The target is a GCN5 family acetyltransferase from Alphaproteobacteria.

Target sequence: MTLRPARPDEAEALTDLVMRSKQSNGYDDAFMAACADELRVTPSRIAAGNFWVAVAQGALRGCVTLDPDRATGQGTISTFFIDPDAKRQGVGRALWGQVQAAARSQGMSLLKLDADPAAVSFYQAMGFETVREVPSGSIPGRVLPQMELTLPPEA

Starting minibinder sequence: DIVFKFEIDGETYYAVIKDNKNGYPVAYIYKLDDGKLKFISSFALVNDDDKPLKDPTLVVDYDKKLLYVIDSDGEVYKYSLDDIDLAELIP

This is the structural model for those sequences.
């Protein structure tokens, strides 16, 4: 398995991966259509950097992004998706390692994200804590747990 | 807390195993730099269902630059130590 930056010409394949991964949490087609614009991966976002992919057997197996806010020293994980057919292969652990490397290199003091409820235990294992609920960007009336991790994490 | 010392390319590292605030066991990796411990990375000692590993043991493969975590059932989890060499971020 290889970690690398995403390429802009992978935007459509990555959108497909993200959509399949999200829908594997049990969402129907109407829900997926309502959030499709938010979930779309664009060549311009890839070109901006801090967009990594996991590749195994010549296929994209997962992806992660880190959106820095230089004014605050915070980073937002806005995309973190694993191909549902690639579970049990350590893809999430590898991508988390890459995010931590990038956050350290860029001097970040806090990571934050809006978690799909199905992923809360994954982020809790990484050390994130729910600090508030925030409105969904795509689904009226839906709230998501906003989770944070102070860097460096305590030991 | 379990503390495991290891060396890669003349640099000294420590892995500290401790539960995080949510009760999950985590390996915290530090580099010894000029007498000070500098945080490098961490990873949860959990299986792919986010369940804690039982009595995990850490083993370093210096040739492949891999960290293995072996649970009491003999399951092996593999982590690249290239993630520990954070100065090599891909531009």
């Amino acid at each position: 398995m290889t970690l690398r930056p995403a390429r802009p010409d992978e935007a459509e394949a990555l959108t497909d991966l993200v959509m399949r991964s999200k829908q594997s949490n049990g969402y129907d087609d109407a829900f997926m259509a309502a959030c499709a614009d938010e979930l779309r991966v664009t060549p311009s976002r890839i070109a901006a950097g801090n967009f990594w992919v996991a590749v195994a057997q010549g296929a994209l197996r997962g992806c992660v992004t880190l959106d820095p806010d230089r004014a605050t020293g915070q980073g937002t994980i806005s995309t973190f998706f694993i191909d549902p057919d690639a579970k049990r292969q350590g893809v999430g652990r590898a991508l988390w390692g890459q995010v931590q490397a990038a956050a350290r290199s860029q001097g970040m003091s806090l990571l934050k994200l809006d978690a799909d409820p199905a992923a809360v235990s994954f982020y809790q294992a990484m050390g994130f804590e729910t600090v508030r609920e925030v409105p969904s960007g795509s689904i009226p009336g839906r709230v998501l747990p906003q989770m944070e991790l102070t860097l460096p994490p305590e030991a | 807390d379990i503390v495991f010392k290891f060396e890669i390319d003349g640099e000294t590292y420590y892995a500290v195993i401790k539960d995080n605030k949510n009760g999950y066991p985590v390996a915290y990796i530090y580099k010894l730099d000029d007498g000070k411990l500098k945080f490098i990375s961490s990873f949860a000692l959990v299986n792919d269902d986010d369940k804690p590993l039982k009595d995990p043991t850490l083993v370093v493969d210096y040739d492949k630059k891999l960290l293995y975590v072996i649970d009491s059932d003999g399951e092996v989890y593999k982590y690249s130590l290239d993630d520990i060499d954070l100065a090599e971020l891909i531009p």

All structures here are computed models, so every effect on binding is a prediction rather than a measurement.

The first trial makes the change V46->S in a binder loop, where valine rests against target A125. The variant's predicted grip is far looser than that of the incumbent, the best design so far. No reliable bound arrangement emerges. Serine probably fails to replace the nonpolar contact between valine and alanine.

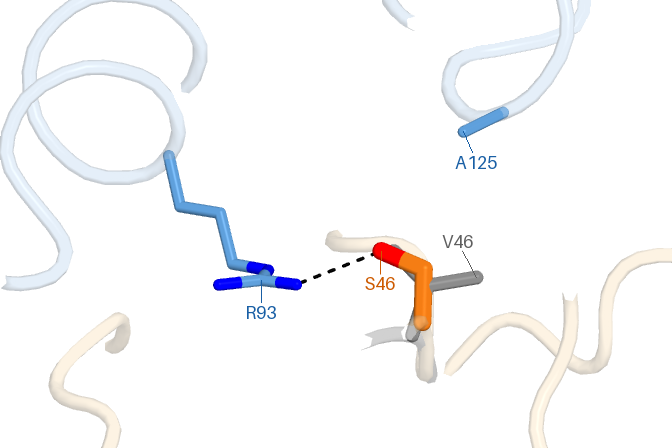
V46->S near target R93 and A125, with the old side chain gray, the new one orange and target residues blue. Each close-up shows one of several predicted models, with close polar atoms joined by dashes; a bond that most other predictions lack is treated as absent in the text.

Trial 2 combines Y28->K, Y30->V and L86->E. On binder strand 3, Y28 lies against target P153, E154 and A155 and hydrogen-bonds to the E154 backbone, while Y30 contacts A155. Loop residue L86 grazes target A101. Predicted affinity falls sharply, and the model cannot settle on a complex. Losing the rings that cover the target's C-terminal tail is a plausible cause, but the changes cannot be judged separately.

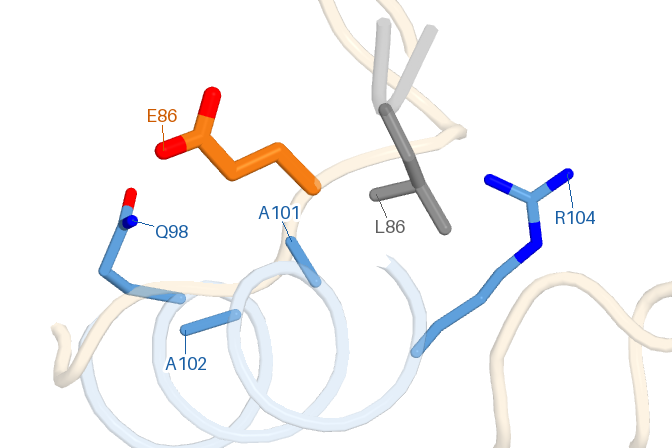
L86->E, superimposed on the earlier pose, near target Q98, A101, A102 and R104.

Trial 3 tests Y24->V on binder strand 3, where tyrosine lies against target Q124 and A125. In the model, the variant performs far worse than the incumbent and has no dependable placement. Valine suits a strand but is probably too short to cover this helix surface as a ring does.

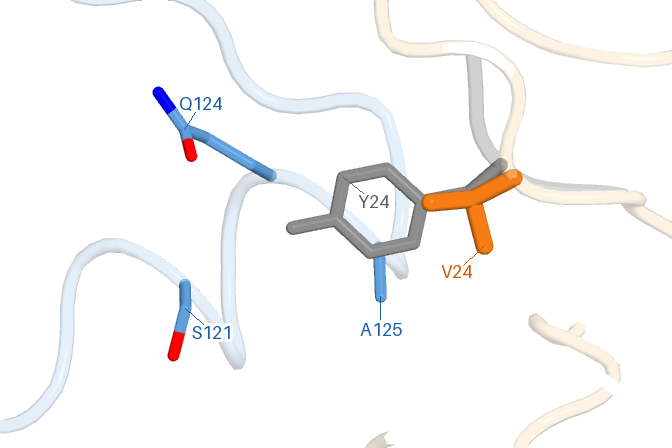
Y24->V, superimposed on the earlier pose, beside target S121, Q124 and A125.

Trial 4 joins V16->P, I90->E and P91->I. Binder V16, on strand 2, brushes target A155. At the binder's end, I90 contacts target P5, and P91 has no lasting partner. The interface is expected to become much weaker, and no clear binding mode appears. Proline may disturb strand 2, or glutamate may spoil a nonpolar contact; the trial does not distinguish these possibilities.

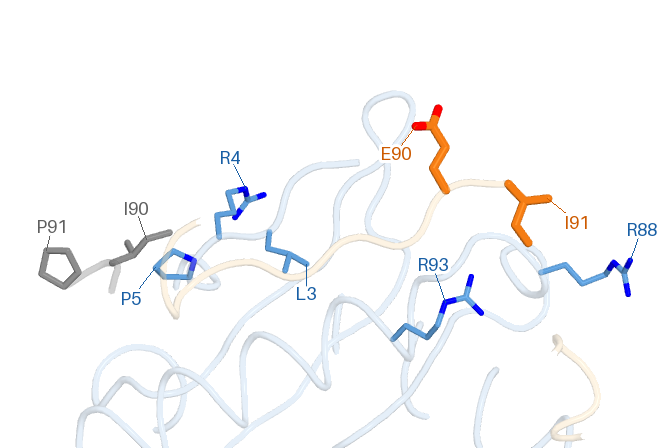
I90->E and P91->I, superimposed on the earlier pose, near target L3, R4, P5, R88 and R93.

Trial 5 makes F39->R, S41->V and D48->N. On binder strand 4, F39 rests on target P152 and P153, and S41 hydrogen-bonds to target Q100. Loop residue D48 contacts target R88, hydrogen-bonds to its backbone and forms a salt bridge with target R93. The variant is predicted to bind much less avidly than the incumbent, with no trustworthy pose. It gives up a ring, a hydroxyl and a negative charge together, and any of these losses could matter.

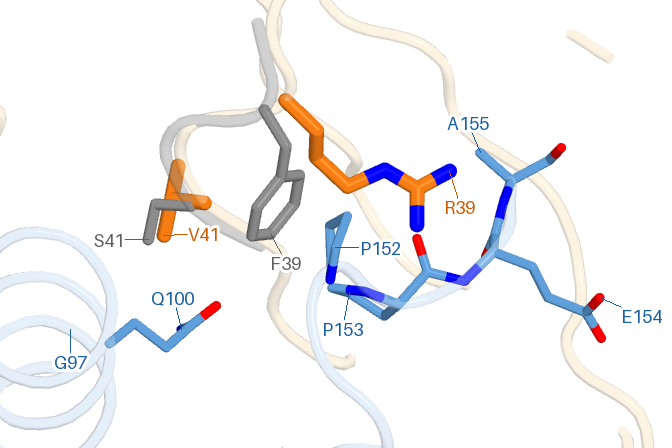
F39->R and S41->V, superimposed on the earlier pose, near target G97, Q100 and P152 through A155.

Trial 6 introduces D50->T in a binder loop. The aspartate touches target S121 and F122, hydrogen-bonding to S121 and the F122 backbone. The modeled grip is about as tight as before, so the starting design remains the incumbent. Threonine touches the same residues without the hydrogen bonds, while binder Y30 loses target A155 and binder V46 loses target A125. The aspartate's bonds appear dispensable, perhaps because water competes for them.

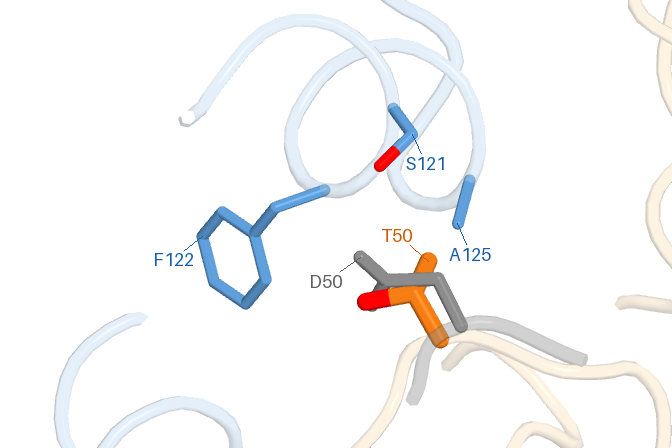
D50->T beside target S121, F122 and A125.

Trial 7 makes N22->D. This binder loop asparagine leans on target Q124 and hydrogen-bonds to the backbone at Q124 and F128. Computed affinity falls steeply, and the binder finds no convincing position. Aspartate has nearly the same shape but lacks the amide donor, so it probably confronts backbone carbonyls with a negative charge, close to target E129.

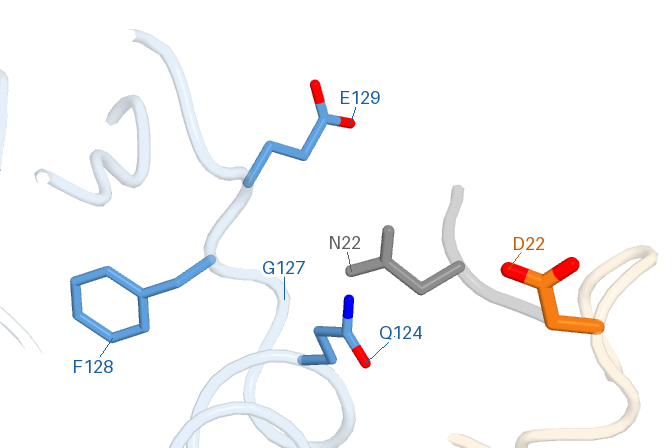
N22->D, superimposed on the earlier pose, near target Q124, G127, F128 and E129.

Trial 8 tests S41->F, replacing the binder serine that hydrogen-bonds to target Q100. The variant is predicted to perform far worse than the incumbent, and its placement is uncertain. Phenylalanine cannot supply that bond and may crowd the target helix. The earlier valine also lacked a hydroxyl, although it came with other changes.

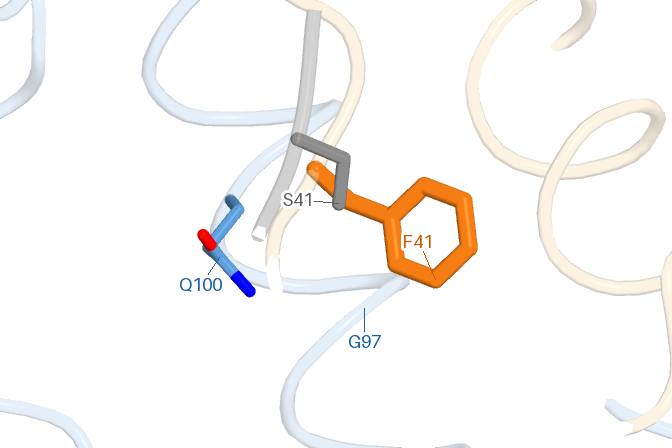
S41->F beside target G97 and Q100.

Trial 9 makes F39->D, at the binder ring resting on target P152 and P153. The modeled interface becomes much weaker, with no well-defined complex. Proline rings pair well with aromatic faces, and a short, charged side chain probably offers them little, even with target R104 nearby.

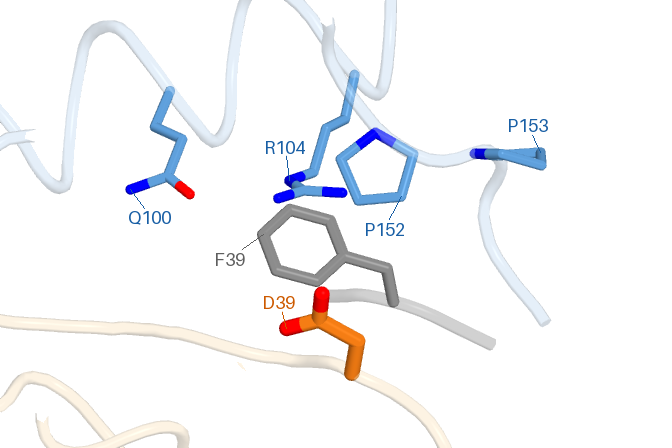
F39->D near target Q100, R104, P152 and P153.

Trial 10 returns to the binder tyrosine against target Q124 and A125, with Y24->Q. The variant is expected to bind far less avidly than the incumbent, and no credible pose results. Glutamine reaches farther than valine yet also falls short, suggesting that this patch needs a broad, flat side chain.

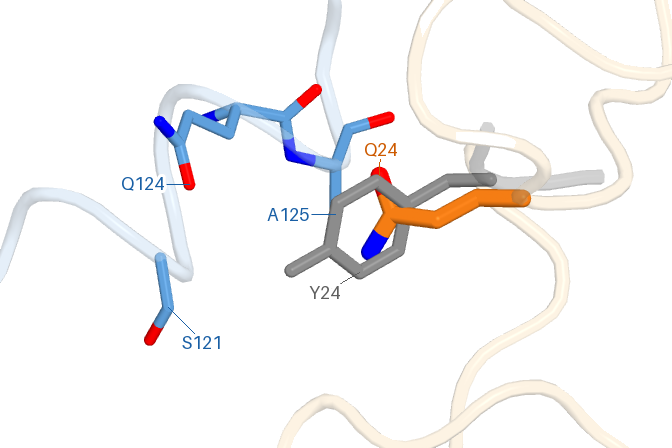
Y24->Q, superimposed on the earlier pose, beside target S121, Q124 and A125.

Trial 11 makes F39->W, again at the binder's contact with target P152 and P153. The predicted grip is tighter than before, and this variant becomes the incumbent. Tryptophan keeps both prolines and also reaches target Q100, R104 and L151. Its larger ring system probably spans the space between helix and tail, preserving the aromatic face that arginine and aspartate lacked. Elsewhere, binder D85 gains a salt bridge to target R104 and binder L86 meets target L3, while the bridges from binder K21 and D48 to target E154 and R93, respectively, disappear.

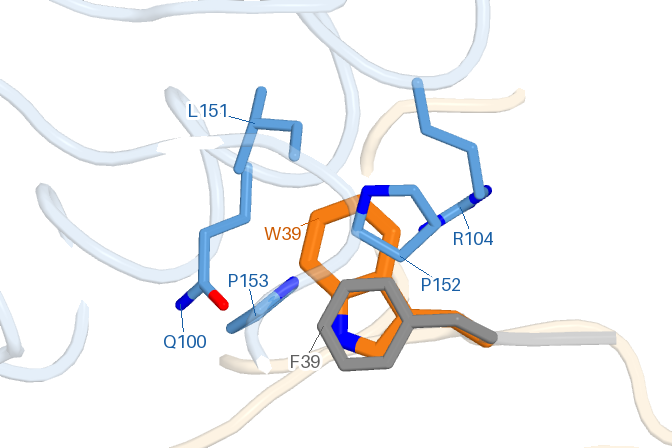
F39->W among target Q100, R104, L151, P152 and P153.

Trial 12 applies Y24->F to the binder tyrosine covering target Q124 and A125. Predicted affinity stays about level, and the incumbent keeps its tyrosine. Phenylalanine covers the same residues, although the new contacts of binder D85 and L86 lapse. Alongside valine and glutamine, this result suggests that the ring matters and its hydroxyl contributes little.

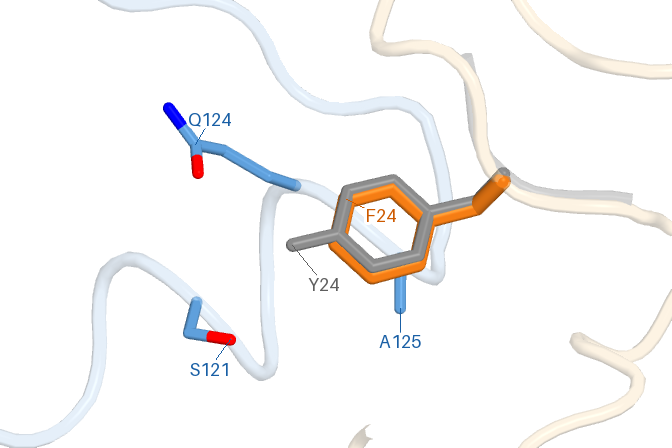
Y24->F beside target S121, Q124 and A125.

Trial 13 tests K18->L on binder strand 2, where lysine touches target A155 and hydrogen-bonds to its backbone. In the model, the variant performs far worse than the incumbent and cannot be placed reliably. A155 ends the modeled chain, so lysine's amino group may complement the terminal carboxylate, which leucine cannot do.

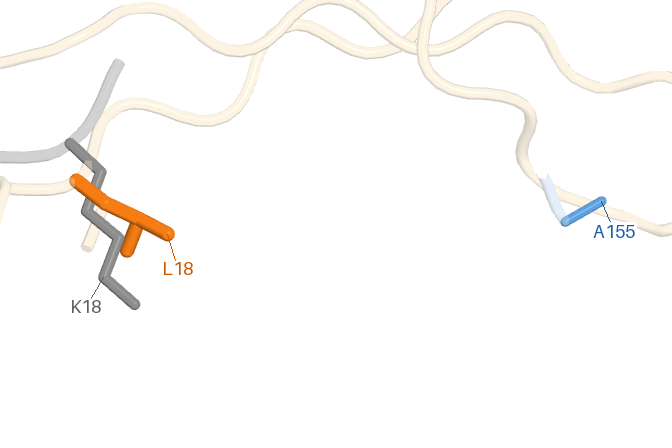
K18->L beside target A155.

Trial 14 makes A44->P on binder strand 4, where alanine touches target A125. The interface is predicted to become stronger, and the variant takes over as incumbent, retaining W39. Proline keeps A125 and adds target M126, while binder L86 leaves target L3. Although proline often disrupts strands, here it probably extends a nonpolar contact and may stiffen the backbone in a suitable shape.

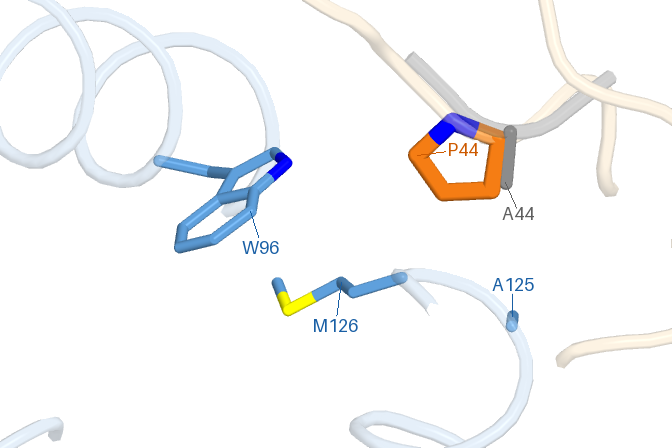
A44->P near target W96, A125 and M126.

Trial 15 combines S42->A, S72->A and E88->Y. On binder strand 4, S42 hydrogen-bonds through its backbone to target W96 and Q100, and through its side chain to Q100. In the binder's loops, S72 has no persistent target contact and E88 skims target A101. The variant is predicted to bind more avidly than the incumbent and replaces it. A42 keeps the backbone bonds and trades the side-chain bond for contact with target P153. Y88 settles against target L3 and G97, while A72 still has no steady partner. Binder L89 and P91 gain contact with target G90 and M1, respectively, and binder Y79 leaves target R93. Added nonpolar contact may explain the gain, but no single change can take the credit.

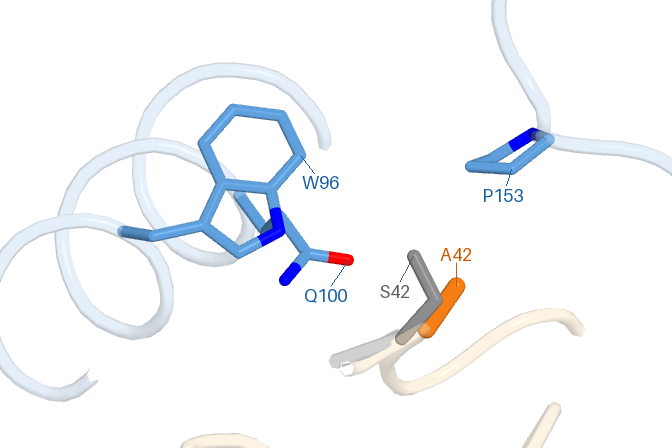
S42->A near target W96, Q100 and P153.

This last incumbent is the best design overall, carrying F39->W, S42->A, A44->P, S72->A and E88->Y. Its interface is modeled with confidence, and it is predicted to bind far better than the starting design.

Final sequence: DIVFKFEIDGETYYAVIKDNKNGYPVAYIYKLDDGKLKWISAFPLVNDDDKPLKDPTLVVDYDKKLLYVIDADGEVYKYSLDDIDLAYLIP

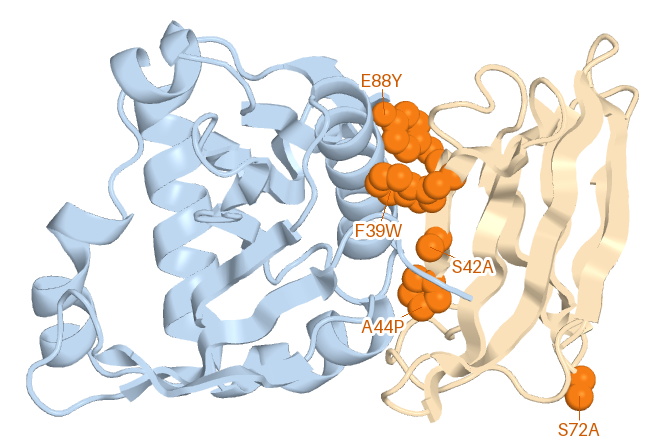
The final complex, with the target pale blue, the binder pale orange and the side chains that differ from the start as orange spheres.

Against this target, the predictions favor aromatic and compact nonpolar side chains combined with well-placed hydrogen-bond donors. Binder position 39 does best with tryptophan between the target's Q100 helix and proline-rich tail. Position 24 needs a ring, tyrosine or phenylalanine, against target Q124 and A125. Proline at 44 suits target A125 and M126, and valine is preferred to serine at 46. The favored polar residues are binder K18 at the target's chain end, N22 against the backbone of target Q124 and F128, and S41 beside target Q100. Binder position 50 tolerates threonine. Support for binder Y28, Y30, D48, A42 and Y88 is less direct, because these positions change only in combination. The models argue against stripping the rings from 24 or 39, placing an acid at 22 or 39, and exchanging the donors at 18 or 41 for nonpolar bulk.